Student: The target is a hemerythrin domain-containing protein from an unclassified Phycicoccus.

Target sequence: MQADVDPEAVAFAREVGRQHRRLQRLMQEVLRAGDGLWEGAWQQLRAYLAAHEAAERLVMHPMFRARDRDDVSVIDRVAEEEDIARAMTTLEGVPRADGWFRAPMLALCELVTAHSHREEHDELAGFLHRITEDDAVELLEVLLLVERVAGTLVEQWPDHAFAALLDLAEDELDRLLLASRGRGPRTP

Starting minibinder: MSQKEEFKEKLEKAREKLKSSGSSEDSEEKIKRFDQNADLIFILFERFGSNSPIVIEVADSLLEAAE

Predicted structure:
């Protein structure tokens, strides 16, 4: 591999794409779920989105900004995540059978889809040439925990507000990374 | 007039109907949900364009729910 992109960076980009496809499937499950299955589908989507966004906030965005301080793309990605959080907040406490659920759910889908597309096609393609092997290992390690973190959120905090799920997901990511590395906390 | 501006006019009319048809706490909760949804629609117009067909579909879903 004498190419400009390390295998670890390729694996990281593939994992980002895989998680975005998982999010698409989860959103479709919520839209299609019958009454008996809706609550579970909804809890799974909320937890996975929180874990995925937490991983992006914890390591991806800081590292992208550090490798290109003039990169307004990260600013746009963060603003997109704020809008996604707004859509999630709008959906909180709205009964699924309420006629008011569908529009904000569709808005969430459009916001997540566009955000995911921009990350994969506008941001990652250029970024992978600027990160080190160590950067890629760290990014991938955190992303590979997302599924486990989402499971913990569903089991322990299935009905917390989305903002709280984001904080809990970051805490859980930090906890799991500390345990696997045998090292100190992530913040100085 | 853009589709965003046409939606804004429809939104105001739908909101007034919601206020006049409801009463007490139920009406106030519905208006709060309506306003939160409308904010999302305007965010979508800003991100996808004032004439975006995708945003129009979401906007129509909100207006239908308000009827």
């Amino acid at each position: 591999m004498q190419a400009d992109v390390d295998p670890e960076a390729v694996a990281f980009a593939r994992e980002v794409g895989r998680q975005h496809r998982r999010l698409q499937r989860l959103m479709q499950e919520v839209l299609r779920a019958g009454d008996g299955l809706w609550e579970g589908a909804w809890q799974q989507l909320r937890a996975y989105l929180a874990a995925h966004e937490a991983a992006e906030r914890l390591v991806m965005h800081p590292m992208f900004r550090a490798r290109d301080r003039d990169d307004v793309s990260v600013i746009d990605r963060v603003a997109e995540e704020e809008d996604i959080a707004r859509a999630m907040t709008t959906l909180e406490g709205v009964p699924r059978a309420d006629g008011w659920f569908r529009a904000p759910m569709l808005a969430l889908c459009e916001l997540v889809t566009a955000h995911s597309h921009r990350e994969e096609h506008d941001e990652l393609a250029g970024f992978l040439h600027r990160i080190t092997e160590d950067d890629a290992v760290e990014l991938l390690e955190v992303l590979l925990l997302v599924e486990r973190v989402a499971g913990t959120l569903v089991e322990q905090w299935p009905d917390h507000a989305f903002a709280a799920l984001l904080d809990l997901a970051e805490d859980e990511l930090d906890r799991l990374l500390l345990a696997s590395r045998g090292r100190g906390p992530r913040t100085p | 007039m853009s589709q965003k501006e046409e939606f804004k006019e429809k939104l105001e009319k739908a909101r007034e109907k919601l206020k006049s048809s409801g009463s007490s706490e139920d009406s106030e909760e519905k208006i709060k949900r309506f306003d939160q949804n409308a904010d999302l629609i305007f965010i979508l117009f800003e991100r996808f364009g004032s004439n975006s067909p995708i945003v129009i579909e979401v906007a129509d879903s909100l207006l239908e729910a308000a009827e």

All structures and outcomes here are computed rather than measured, so real binding may differ.

What happens when the binder's leucine 62 goes to phenylalanine and alanine 65 to histidine?

Tutor: Computed binding goes down. In helix 3, Phe62 keeps leucine's contact with target Trp100 and adds Ala103, while His65 settles against target Gly99. Elsewhere, binder Arg33 loses its salt bridge to target Asp98, so the larger rings may shift the fit.

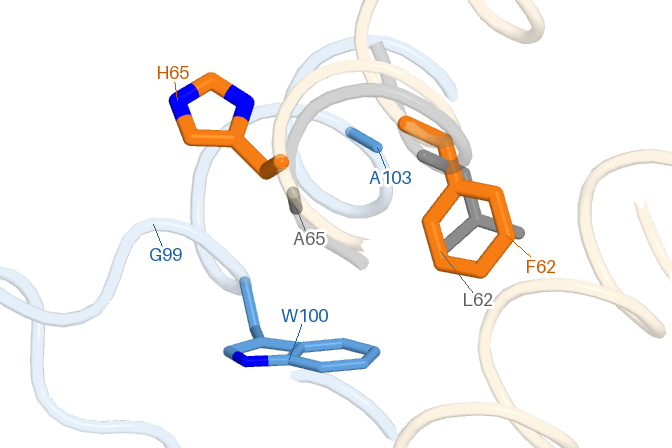
Leucine 62 to phenylalanine and alanine 65 to histidine, with old side chains gray, new ones orange, and target Gly99, Trp100 and Ala103 blue. Here and below, any dashes link polar atoms that lie close in one sampled model; the text follows the consensus of the predictions, so the two can differ.

Student: What about leucine 18 to methionine with isoleucine 43 to proline?

Tutor: This mutant is expected to be a much weaker binder than the starting design, still the current lead. Position 18, in helix 1, loses hold of target Trp100. Ile43 rests against target Asp83 and Arg86, whereas proline only grazes Asp83. Lacking a backbone amide hydrogen, proline may also distort helix 2.

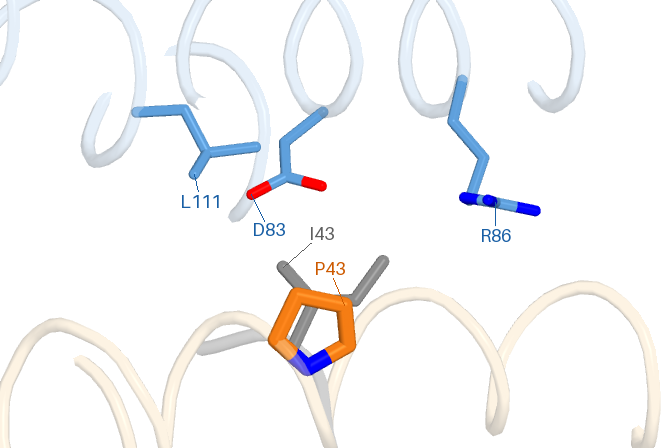
Isoleucine 43 to proline, near target Asp83 and Arg86.

Student: And arginine 47 to lysine?

Tutor: That is predicted to be harmful. From helix 2, arginine forms salt bridges with target Glu80 and Asp83. Lysine keeps Asp83 and meets target Leu111, but loses Glu80. Arginine's broad charged tip probably spans this acidic patch better.

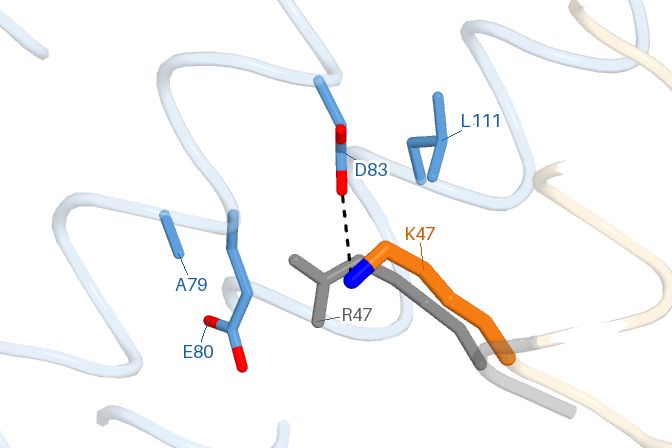
Arginine 47 to lysine, with target Glu80, Asp83 and Leu111.

Student: How does leucine 18 to tyrosine with alanine 65 to leucine fare?

Tutor: Computed binding goes down sharply. Tyr18 still meets target Trp100, and Leu65 presses on target Gly99 and Trp100, which alanine only brushes. Binder Val58 loses target Ala103, but the contacts hardly explain so large a drop.

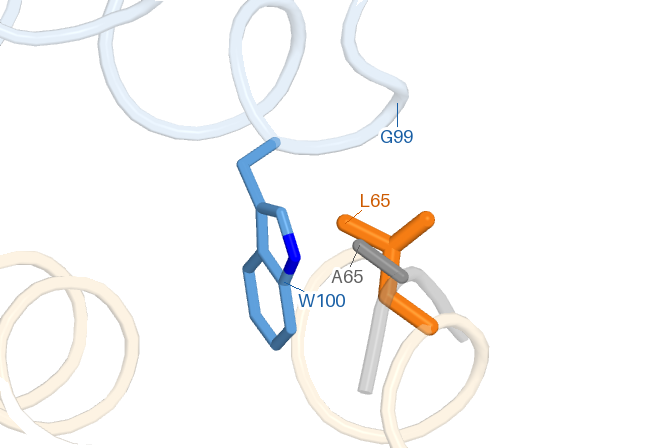
Alanine 65 to leucine, beside target Gly99 and Trp100.

Student: What does alanine 65 to serine do?

Tutor: It is expected to hurt. Serine hydrogen bonds to the backbone of target Gly99 and touches Trp100, whose backbone gains a hydrogen bond from binder Asn37. These gains leave the result unexplained, though taking polar groups out of water has a cost.

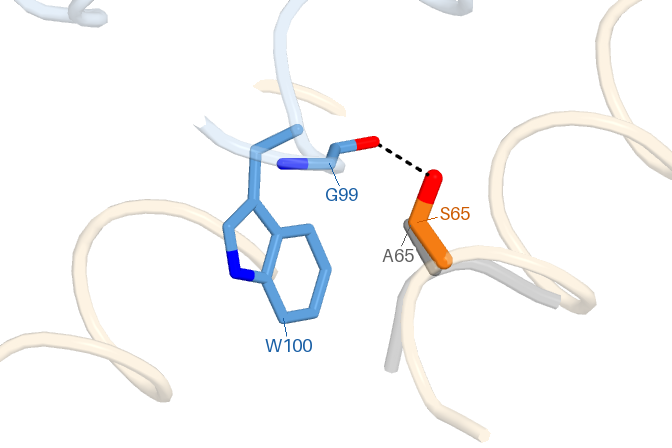
Alanine 65 to serine, beside target Gly99 and Trp100.

Student: Suppose asparagine 37 goes to phenylalanine and isoleucine 54 to threonine?

Tutor: The mutant is expected to be a weaker binder. Phe37, in helix 2, reaches beyond target Pro104 to Thr90, Val94 and Trp100, while position 54, in helix 3, stays against target Glu110. However, binder Leu40 loses target Arg86, and binder Val58 loses target Ala103. The ring may gain its contacts at its neighbors' expense.

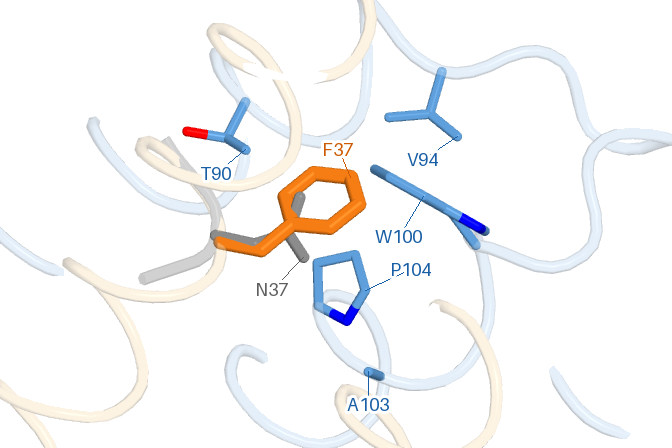
Asparagine 37 to phenylalanine, among target Thr90, Val94, Trp100 and Pro104.

Student: And asparagine 37 to aspartate with isoleucine 54 to leucine?

Tutor: Together they are predicted to be very harmful. The original residues touch target Pro104 and Glu110, respectively, but the mutant cannot be placed reliably. A charge beside nonpolar Pro104 may be costly, although either mutation could be responsible.

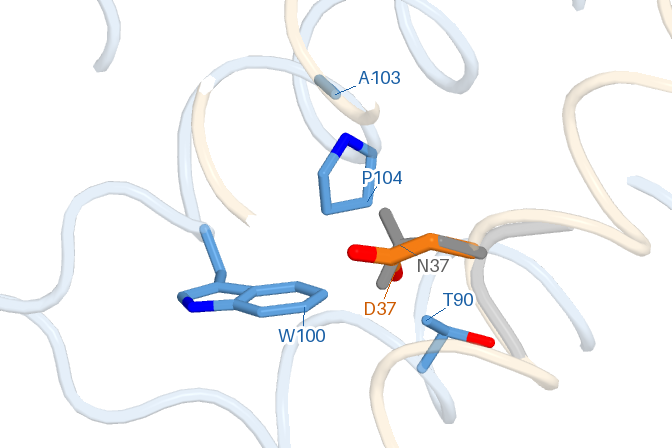
Asparagine 37 to aspartate, near target Trp100 and Pro104.

Student: What about phenylalanine 48 to tyrosine with alanine 66 to arginine?

Tutor: Computed binding goes far down. In the current lead, Phe48 on helix 2 lies against target Glu110 and Ala114, and Ala66 on helix 3 skims target Trp100. The mutant's placement is too uncertain for contacts to explain the loss.

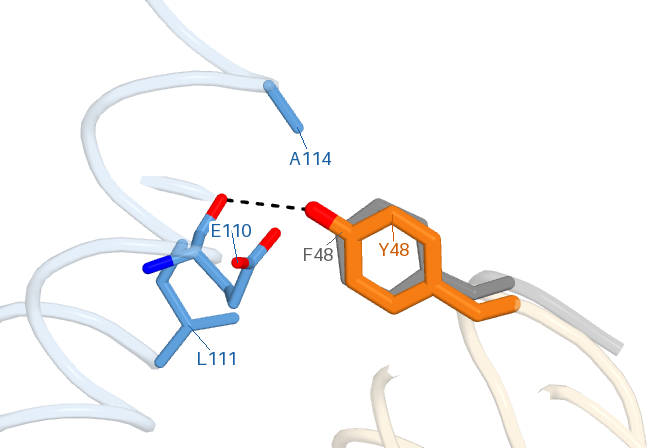
Phenylalanine 48 to tyrosine, with target Glu110, Leu111 and Ala114.

Student: And phenylalanine 48 to tyrosine with serine 61 to proline?

Tutor: That is also expected to hurt badly, again with no dependable binding arrangement. Ser61 sits against target Ala103, and proline could disrupt helix 3 there. Tyrosine is common to both mutants, but never appears alone.

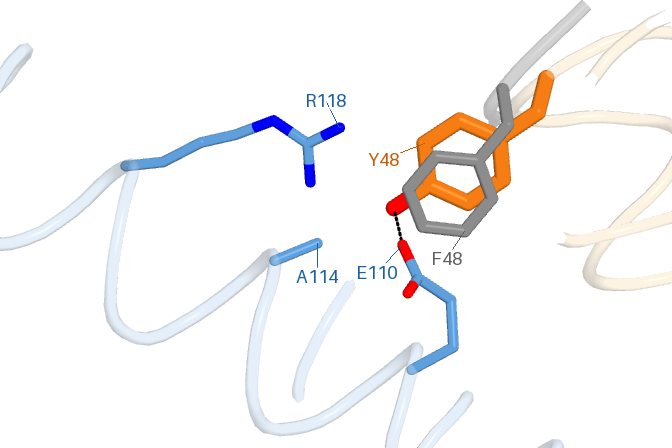
Phenylalanine 48 to tyrosine, with target Glu110, Ala114 and Arg118.

Student: How about alanine 65 to methionine?

Tutor: It is predicted to be harmful. Methionine makes fuller contact with target Gly99 and Trp100, but binder Ser61 loses target Ala103. Every replacement here is bigger than alanine, which suggests limited room.

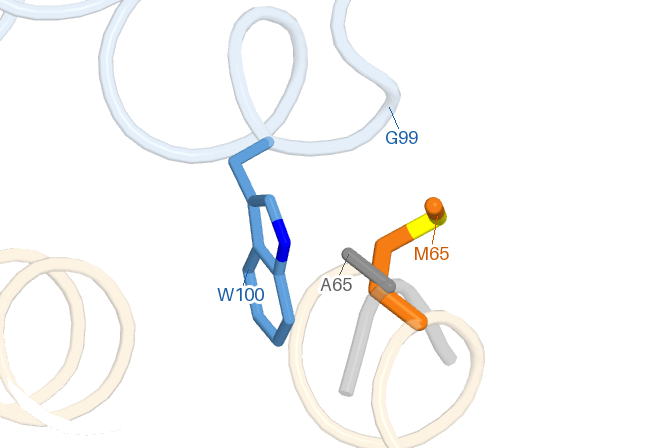
Alanine 65 to methionine, beside target Gly99 and Trp100.

Student: What comes of valine 58 to alanine?

Tutor: Computed binding goes up, and this becomes the current lead. Alanine gives up target Ala103 but keeps Leu106. Binder Glu57 gains a salt bridge with target Arg102 and contact with Leu106, while binder Phe48 reaches target Leu111. The smaller side chain may let helix 3 settle better.

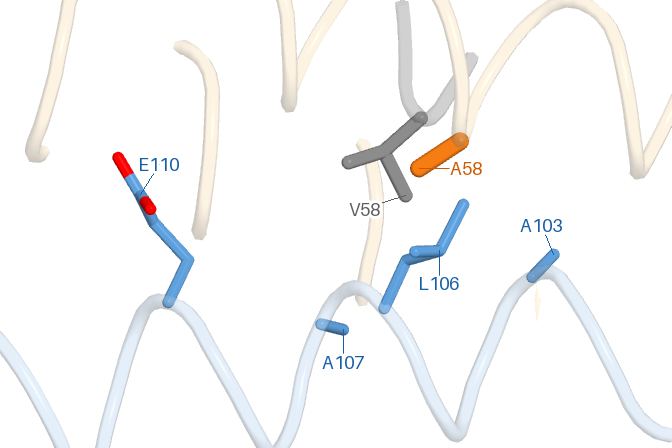
Valine 58 to alanine, facing target Ala103 and Leu106.

Student: On that lead, what about phenylalanine 48 to arginine with serine 61 to aspartate?

Tutor: A much weaker binder is expected. Arg48 forms a salt bridge with target Glu110, as does Asp61 with target Arg102, but phenylalanine's contacts with target Leu111 and Ala114 disappear. The charge pairs may not repay the lost hydrophobic packing.

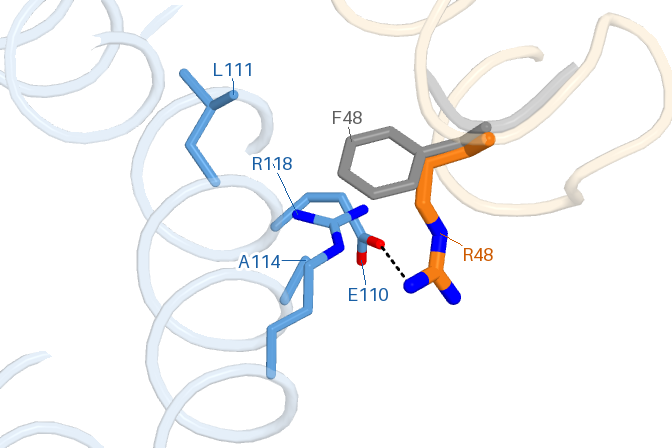
Phenylalanine 48 to arginine, near target Glu110, Leu111 and Ala114.

Student: And arginine 33 to tryptophan with asparagine 37 to threonine?

Tutor: The pair is predicted to be helpful, and both join Ala58 in the current lead. Position 33, in helix 2, trades its salt bridge with target Asp98 for a hydrogen bond to the backbone of target Gly93, and covers Val94 and Pro95 as well as Trp100. Thr37 keeps target Pro104 and adds Ala103. Both plausibly suit this largely nonpolar patch, though their contributions cannot be separated.

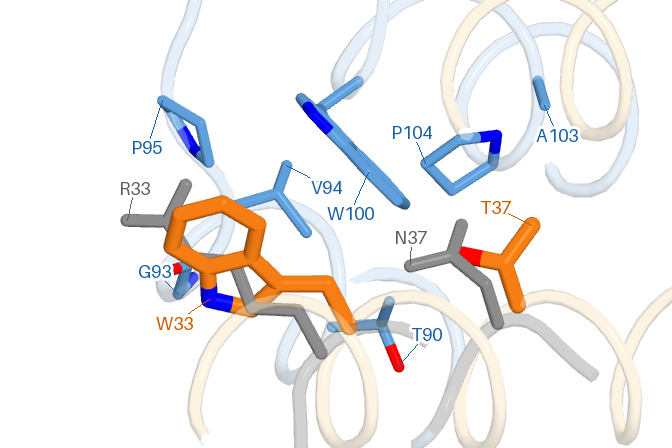
Arginine 33 to tryptophan and asparagine 37 to threonine, with target Gly93, Val94, Pro95, Trp100, Ala103 and Pro104.

Student: What does alanine 58 to tryptophan do?

Tutor: Computed binding goes down steeply. Alanine fits against target Leu106, whereas tryptophan yields no trustworthy complex. Since alanine also outperforms valine, crowding is a likely cause.

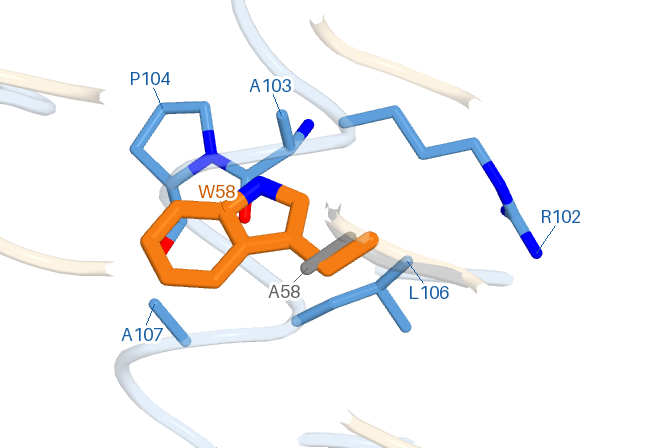
Alanine 58 to tryptophan, overlaid on the earlier design's pose near target Ala103, Leu106 and Ala107.

Student: How about tryptophan 33 to tyrosine with serine 61 to aspartate?

Tutor: That is expected to hurt greatly, and the mutant's position on the target is uncertain. Tyrosine may not reproduce tryptophan's fit along target Gly93 to Pro95. Alternatively, aspartate, present in an earlier large drop too, may sit poorly where serine meets target Arg102 and Ala103.

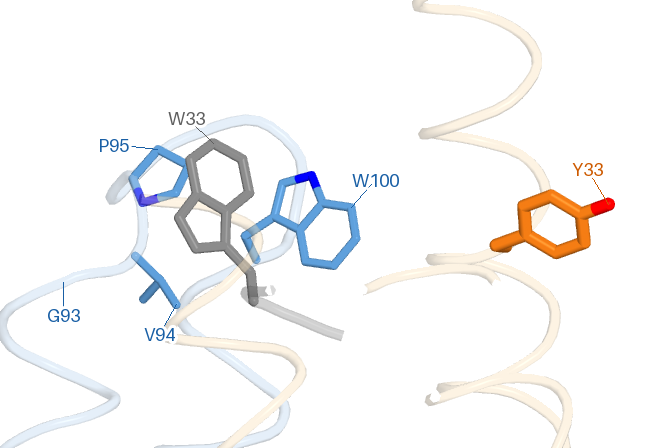
Tryptophan 33 to tyrosine, overlaid on the earlier design's pose beside target Gly93, Val94, Pro95 and Trp100.

Student: And serine 52 to asparagine with serine 61 to alanine?

Tutor: This mutant is expected to be a stronger binder and becomes the current lead. Asn52, in a loop, hydrogen bonds to target Glu110, which serine scarcely reaches. Ala61 retains contact with target Arg102 and Ala103, and may steady helix 3. Binder Phe48 also regains contacts with target Glu110 and Leu111 that the previous lead lacks. Either mutation could account for the gain.

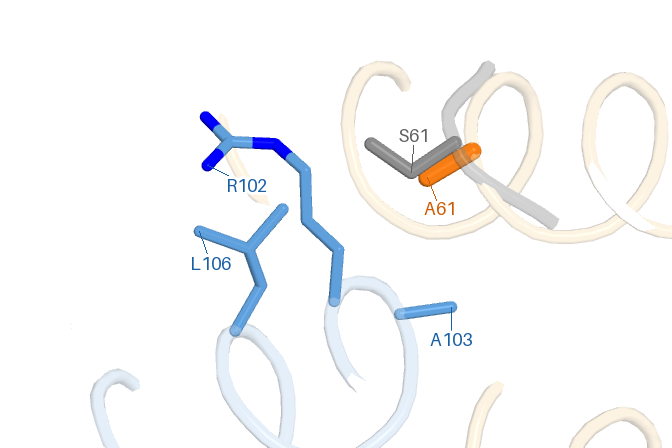
Serine 61 to alanine, facing target Arg102, Ala103 and Leu106.

Student: Which design is best overall?

Tutor: This lead, carrying Trp33, Thr37, Asn52, Ala58 and Ala61. It is expected to be a far stronger binder than the start, and its interface is predicted with confidence.

Final sequence: MSQKEEFKEKLEKAREKLKSSGSSEDSEEKIKWFDQTADLIFILFERFGSNNPIVIEAADALLEAAE

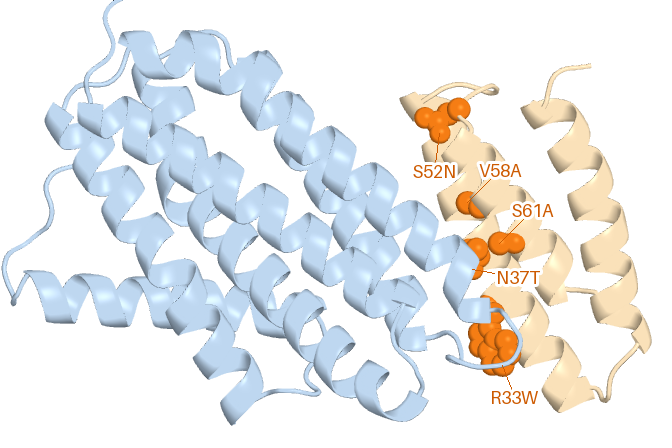
The final complex, with the target pale blue, the binder pale orange and the changed side chains as orange spheres.

Student: So what does this target want from a binder?

Tutor: The predictions favor a largely hydrophobic face on helix 2. Binder Trp33 and Phe34 bring aromatic rings to target Trp100, with compact Thr37 against target Pro104. Binder Leu40, Leu44 and Phe48 cover the surface around target Ala87, Ala107 and Leu111.

Around that core, they favor matched polar partners: binder Arg47 by target Glu80 and Asp83, binder Asn52 at target Glu110, and binder Glu57 at target Arg102. On helix 3, they favor Leu62 against target Trp100, with small alanines at 58, 61 and 65.

They argue against bulk at 58 or 65 and, less certainly because those mutations come paired, against prolines within helices, aspartate at 37 or 61, and replacing Phe48. Extra contacts or salt bridges alone do not ensure that computed binding goes up.